The target is the NTP pyrophosphohydrolase MazG putative catalytic core domain-containing protein.

Target sequence: MWAWLEAHHPLGSDPDRTLLLRLLKLSEEAGEVAQAVIGVTGHNPRKGVTHTWQDVEAELCDVAITALIALRTLTPEARTVFARHLARVRDRCMPQPARPDTPAASPAASPTVSAPS

Starting minibinder sequence: DDSHLSPESRRILRALYRLLRETERRFRRAERRGDERRAENADEFIDVIEMLIQLVKFLDELRRQQQ

Modelled complex:
Amino acid sequence: MWAWLEAHHPLGSDPDRTLLLRLLKLSEEAGEVAQAVIGVTGHNPRKGVTHTWQDVEAELCDVAITALIALRTLTPEARTVFARHLARVRDRCMPQPARPDTPAASPAASPTVSAPS
Amino acid sequence: DDSHLSPESRRILRALYRLLRETERRFRRAERRGDERRAENADEFIDVIEMLIQLVKFLDELRRQQQ
């Protein structure tokens, strides 16, 4: 694990060049997510299905880790910045269930989220 | 508030705290050796691991509040 981090996110002697390379790495990894999705769906009919959903999962994990490394490169206060944004997301994106006293929908209209449980 | 964590979140956090302790040991070793490059690298990863811990706790809280 440590060898991977050191090989993929090396420190240079120039802080501005290090930040630029880490931001460019993030853009490269976002492109790999798109390629994995194309490969799963077989959208290129000449190539067909070339990827699994596990490949998409791995690329998304790489995006998340690289983003946090880039944030820490940008600011020594990365932990505070991230915690503040998580608090903001919690306050803005928390679903509020419909109140039971709302006019009742048909029993067949159970709310179903598309995300797996 | 750890008593309210899902079993999966508890397992992930245990692994992340183990990784954090290993990274802190590497930081101290690099400092003793005067290896500034490895010490800075370890310090950055300490912060990354701590942000991952924050995220796991946040996602577990979100799951709990949606039940």

All structures and binding effects here are computed predictions, not experimental measurements.

## Design 1

The predicted affinity conferred by N41Q/E44M/L52I exceeds that of the starting design. All three mutations sit in the binder's second helix. Glu44 formed a salt bridge with target Arg22 and lay against Arg72, while Met44 packs against both arginines and adds Ile69. A flexible, nonpolar side chain plausibly suits this mix of arginine stems and hydrophobic surface. Gln41 only grazes the target and Ile52 keeps the contact with target Leu68, but no mutation is tested alone. This becomes the baseline.

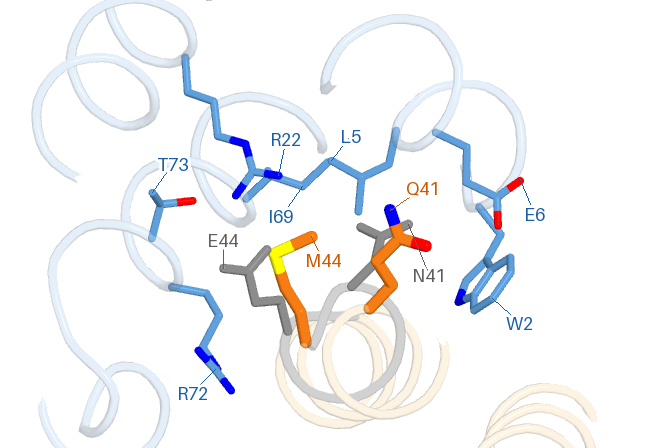
E44M and N41Q near target Glu6, Arg22, Ile69 and Arg72, with old side chains gray, new ones orange and target residues blue. Only one of the repeated predictions is pictured each time, with dashes for its possible hydrogen bonds; the text goes by what most predictions agree on, which may be fewer bonds.

## Design 2

All told, the F45M/E50S variant is predicted to bind more strongly. Met45 covers target Trp2 and Leu5 as phenylalanine did, perhaps fitting more easily because it bends. Ser50 gives up a salt bridge to target Arg79 but still rests against it. The contacts don't explain the gain, though that bridge appears dispensable. Both mutations join the baseline.

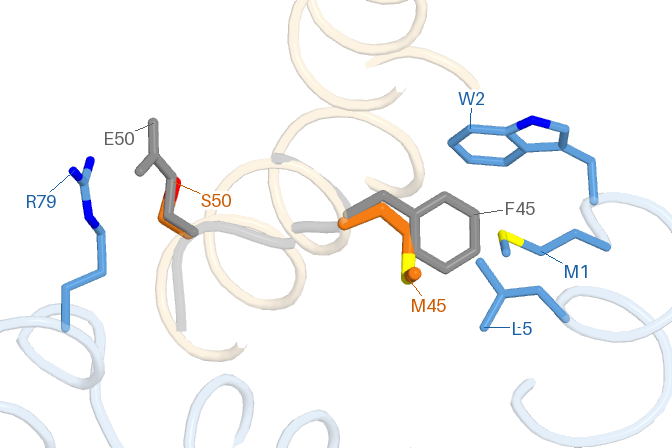
F45M and E50S beside target Trp2, Leu5 and Arg79.

## Design 3

Modelled engagement of the target wanes with V48I/L62E/Q65K. Ile48 touches the same target residues as valine, Leu68 and Ile69, but binder Ile52 loses Leu68. Near the binder's C-terminus, positions 62 and 65 both leave target Met94: Glu62 pairs with target Arg90, while Lys65 brings a like charge close to it. Lost packing and repulsion may outweigh the new bridge, and the baseline stays.

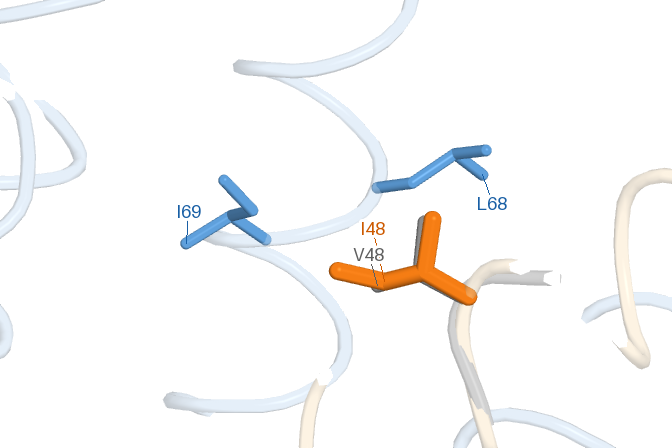
V48I next to target Leu68 and Ile69.

## Design 4

D43A/M51Y seems to hurt predicted binding badly, leaving no reliable model of the complex. In the baseline, Asp43 pairs with target Arg72, and Met51 nestles among target Leu68, Ala78, Arg79 and Phe82. Alanine cannot form that bridge, and a rigid tyrosine may not fit where methionine does. Either could be responsible, and neither is kept.

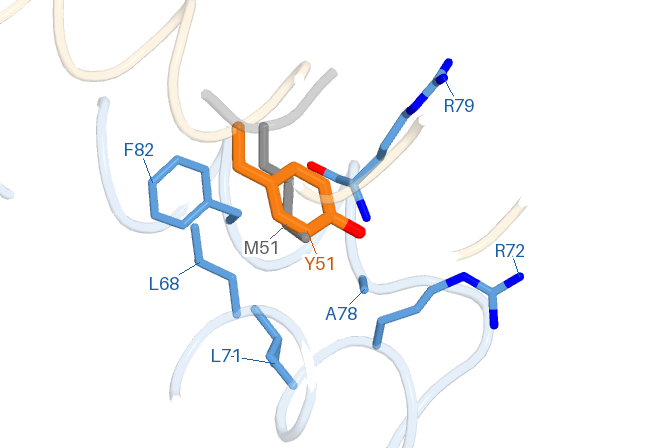
M51Y among target Leu68, Ala78, Arg79 and Phe82.

## Design 5

After M44E/E61L/Q65A, the binder is expected to hold on more loosely than the baseline does. Glu44 regains the bridge to target Arg22 but loses methionine's packing on Leu5 and Ile69. Leu61 trades a bridge with target Arg90 for nonpolar contact with Arg90 and Met94, and Ala65 still touches Met94. Contacts gained elsewhere don't compensate. Together with design 1, this hints that packing matters more than charge at position 44.

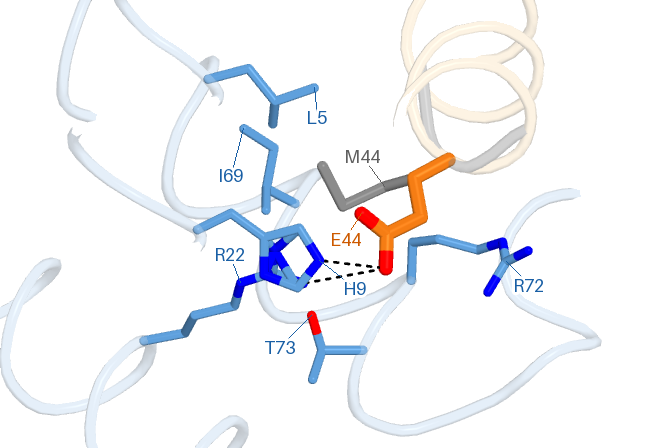
M44E near target Leu5, Arg22, Ile69 and Arg72.

## Design 6

In silico, the D43Y/Q54F variant's affinity declines relative to the baseline. Tyr43 only brushes target Arg72, where aspartate made a salt bridge. Phe54 keeps contact with target Ala83 and reaches Leu86, but cannot make glutamine's hydrogen bond to the Ala83 backbone. The binder also shifts, separating its Glu40 from target Leu11 and its Phe58 from target Val89. Two added rings may be hard to accommodate.

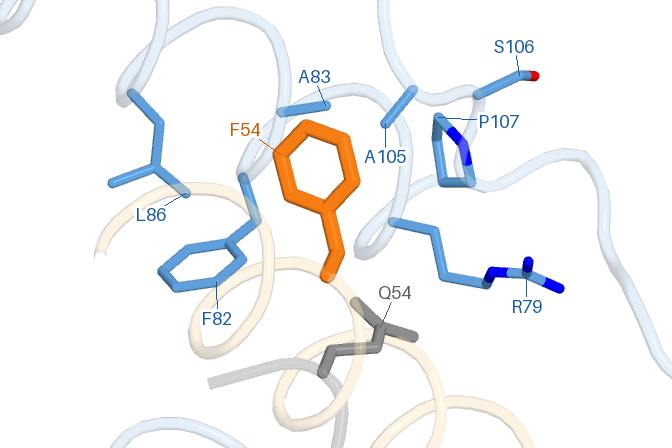
Q54F beside target Phe82, Ala83 and Leu86.

## Design 7

The computed affinity conferred by V48F/L62R trails far behind the baseline's. Phe48 keeps target Leu68 but swaps Ile69 for Ile65, and Arg62 moves from target Met94 to Cys93. Binder Gln41 and Met44 lose target Trp2 and Leu5, respectively. Although binder Glu40 gains a bridge to target Arg72, the pattern suggests that a ring at position 48 disturbs the packing around it.

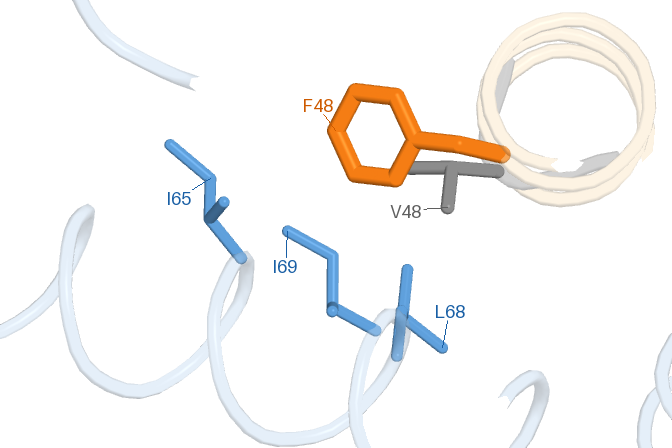
V48F against target Ile65, Leu68 and Ile69.

## Design 8

Overall, the R26H/E40V variant is predicted to bind about as well as the baseline. His26, in the binder's first helix, rests on target Trp2 as arginine did, and Val40 takes over the contact with target Leu11. Binder Thr23 and Met45 lose Trp2 at no apparent net cost. Neither mutated position seems to need its charge, but the baseline is unchanged.

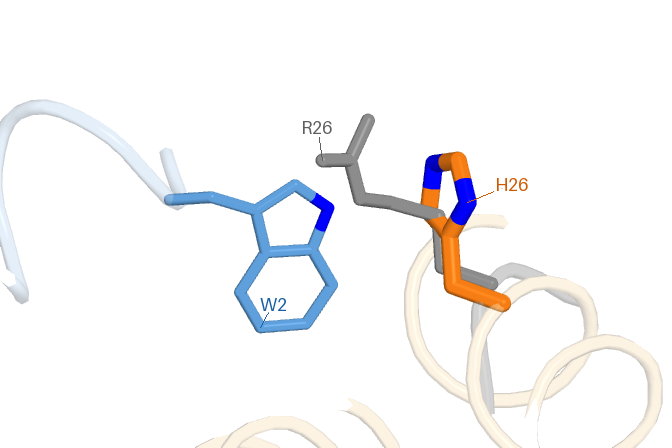
R26H beside target Trp2.

## Design 9

Predicted engagement falls sharply with R26K/D43Y/F58N, and no trustworthy pose emerges. Lys26 is a conservative change beside target Trp2, and Tyr43, which cannot bridge to target Arg72, still allowed a pose in design 6. That casts suspicion on Asn58, a small polar replacement for the ring that covered target Leu86, Val89 and Arg90, though the three effects can't be separated.

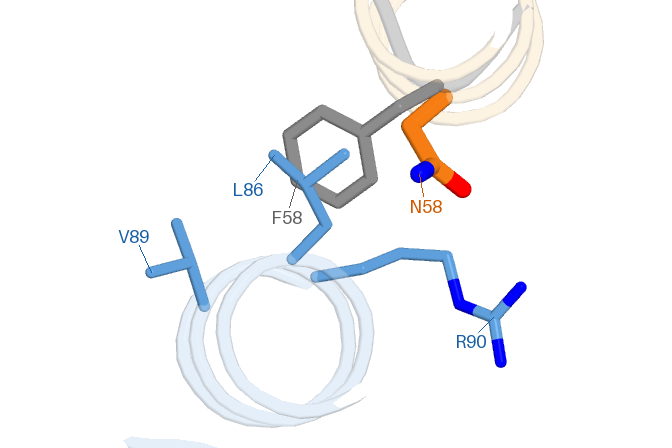
F58N near target Leu86, Val89 and Arg90.

## Design 10

E40D/V48F appears very harmful to modelled binding. The shorter Asp40 no longer reaches target Leu11 consistently. Phe48 touches more of the target than valine did, adding Leu5 and Ile65 to Leu68 and Ile69, yet more contact need not mean a better fit. Both designs with Phe48 fare much worse, which points toward crowding.

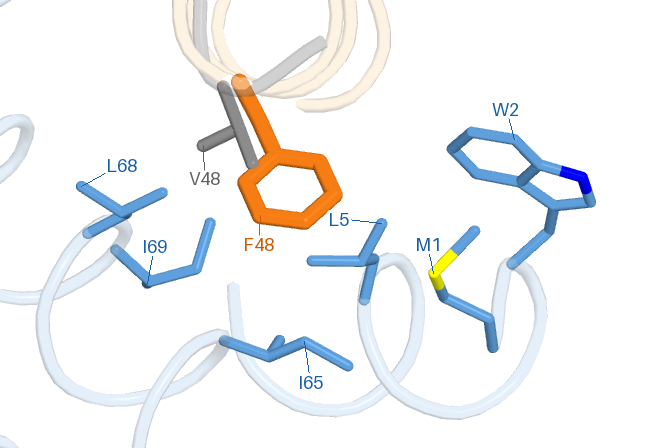
V48F among target Leu5, Ile65, Leu68 and Ile69.

## Design 11

With E40G/D47E, the binder's predicted grip is far looser than the baseline's. Gly40 has no side chain to offer target Leu11 and may destabilize the helix. Glu47 still lies against target Arg72 and Arg79, but bridges to Arg79 where aspartate bridged to Arg72. Binder Met44 also loses target Leu5, and binder Gln54 loses its hydrogen bond. Preserving a charge may not be enough if its reach changes.

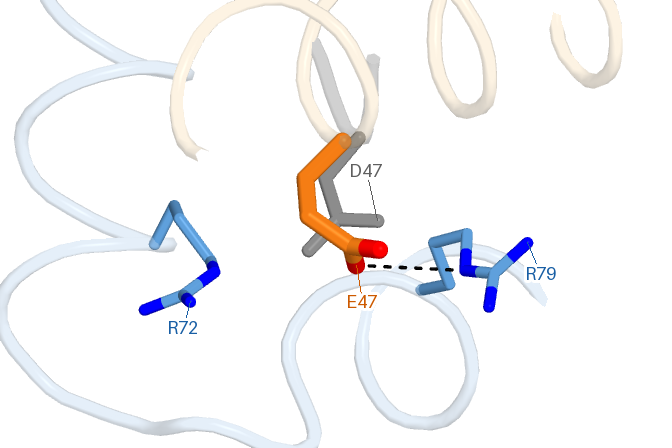
D47E between target Arg72 and Arg79.

## Design 12

In silico, the E40I/I52V variant's affinity is on par with the baseline. Ile40 maintains contact with target Leu11, while the smaller Val52 only skims target Leu68. Binder Arg37 gains a hydrogen bond to the Leu11 backbone, and target Trp2 exchanges binder Thr23 and Met45 for Arg38. Position 40 seems to accept varied side chains that reach Leu11. Neither mutation is carried forward.

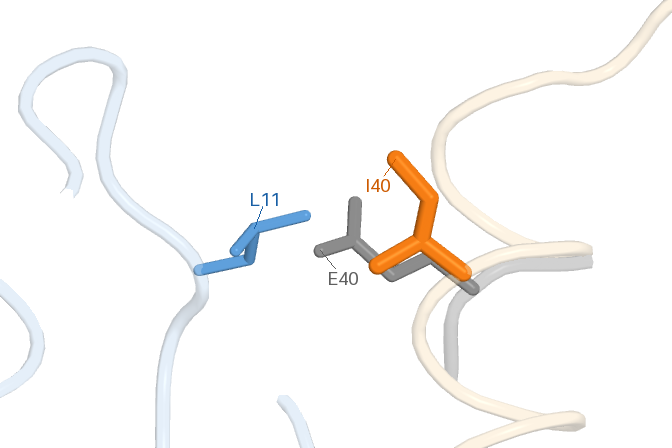
E40I beside target Leu11.

## Design 13

The expected affinity conferred by L55H/E61K falls far below the baseline's. His55 still meets target Phe82, but puts a polar ring where leucine offered a hydrophobic surface. Lys61 turns a salt bridge with target Arg90 into a meeting of positive charges, and binder Gln54 loses its hydrogen bond. Both mutations plausibly contribute.

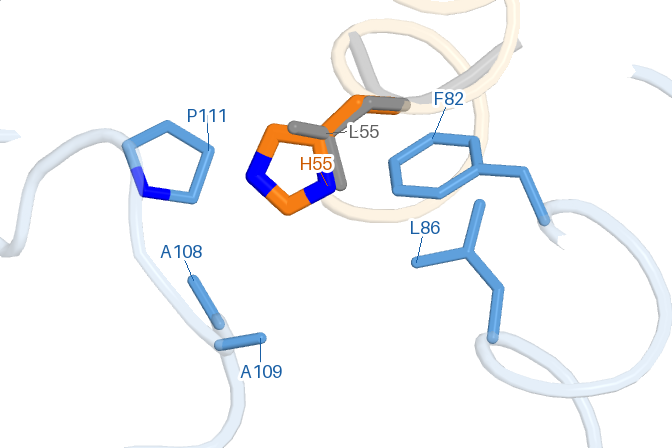
L55H near target Phe82 and Leu86, with the old binder laid onto the new pose.

## Design 14

On balance, the V48I/E61K/Q66L variant is predicted to bind more weakly. Ile48 again finds no partners beyond target Leu68 and Ile69, and Lys61 again exchanges a bridge for likely repulsion from target Arg90. Leu66 adds packing on target Met94 where glutamine had no stable contact, but that does not rescue the design.

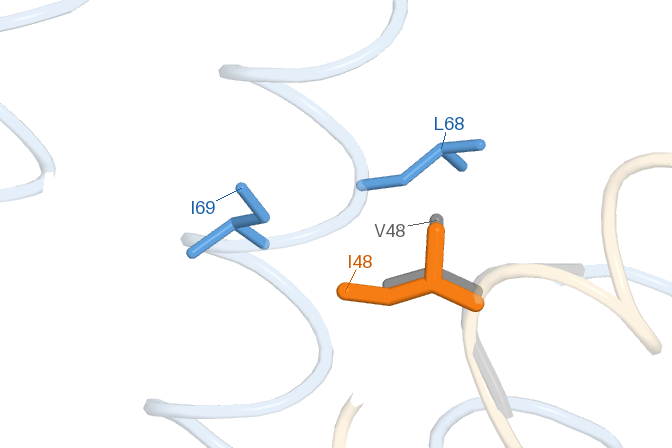
V48I against target Leu68 and Ile69.

## Design 15

Computed engagement drops steeply with R37N/V48W. Arg37 bridged to target Glu6, whereas Asn37 merely grazes Leu11. Trp48 spreads beyond target Leu68 and Ile69 to Met1 and Ile65, and the binder shifts. Every design enlarging Val48 has lost ground, the aromatic ones most, suggesting limited room, although each carried other mutations.

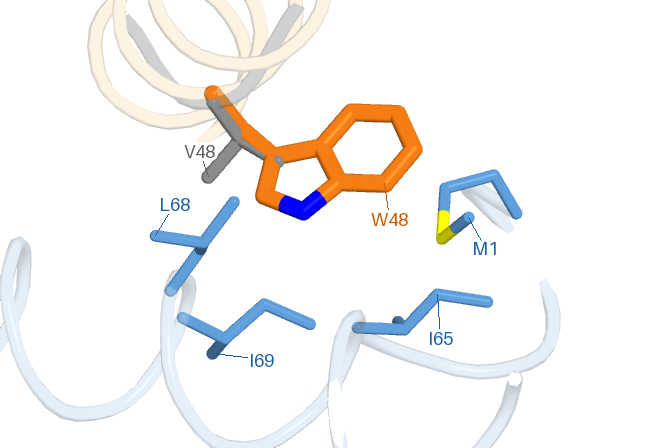
V48W among target Met1, Ile65, Leu68 and Ile69.

## Design 16

R26A/Q54M seems to help predicted binding. Met54 forgoes the hydrogen bond to target Ala83 but packs against both Ala83 and Arg79, perhaps settling in more easily than the phenylalanine of design 6. Ala26 largely lets go of target Trp2, as do binder Thr23 and Met45. Binder Arg38 picks up Trp2, and Arg37 hydrogen-bonds to the target's Leu11 backbone. Design 12 showed a similar rearrangement without a gain, making Met54 a plausible but unproven contributor. This is the new baseline.

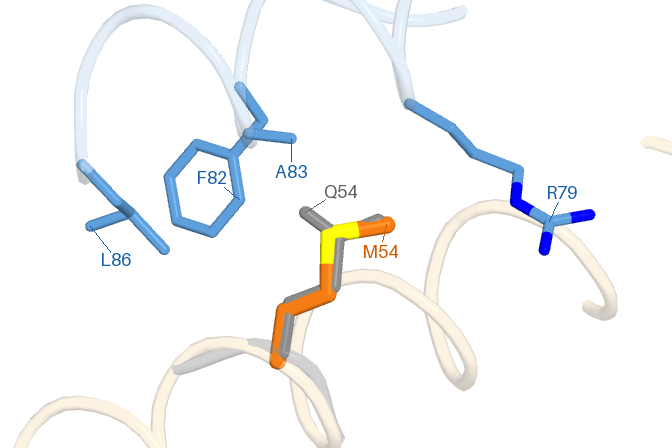
Q54M beside target Arg79 and Ala83.

## Design 17

After R11E/Q41R/M45F, the binder is modelled as holding on more loosely than the baseline does. Binder position 11 makes no lasting contact either way. Gln41 packed on target Trp2 and hydrogen-bonded to Glu6, while Arg41 lies against Glu6 and Leu11 without that bond. Phe45 keeps target Leu5 but trades Met1 for Trp2. Binder Arg38 and Ala42 lose Trp2, and Arg37 loses its Glu6 bridge, so the bulkier pair may disrupt this corner.

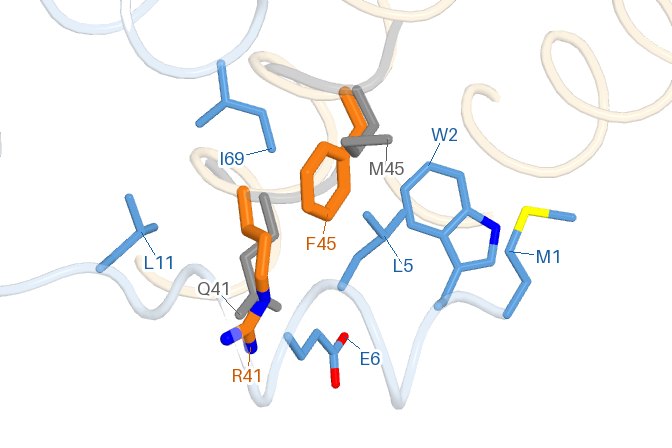
Q41R and M45F near target Met1, Trp2, Leu5, Glu6 and Leu11.

## What this target wants

The best is design 16, with a confidently modelled interface and far better predicted binding than the start. It carries R26A/N41Q/E44M/F45M/E50S/L52I/Q54M.

Final sequence: DDSHLSPESRRILRALYRLLRETERAFRRAERRGDERRAEQADMMIDVISMIIMLVKFLDELRRQQQ

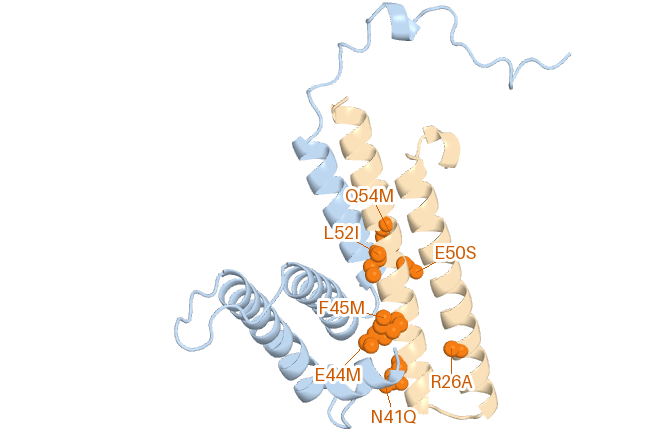
The final complex, with the target pale blue, the binder pale orange and side chains that differ from the start as orange spheres.

The predictions favor an interface carried by the binder's second helix, with a nonpolar middle. Flexible methionines suit positions 44, 45, 51 and 54, and a compact valine suits position 48, against target Leu68 and Ile69. Further along, binder Leu55 covers target Phe82, and binder Phe58 covers target Leu86, Val89 and Arg90.

Around this core, they favor binder Asp43 and Asp47 facing target Arg72 and Arg79, binder Arg37 and Gln41 facing target Glu6, and a side chain at position 40 that reaches target Leu11. Not every salt bridge is needed, since those from positions 44 and 50 were lost in improved designs.

They argue against extra bulk at position 48, tyrosine at 51, polar replacements at 55 and 58, and lysine near target Arg90. Because mutations always came in groups, each of these preferences remains an inference.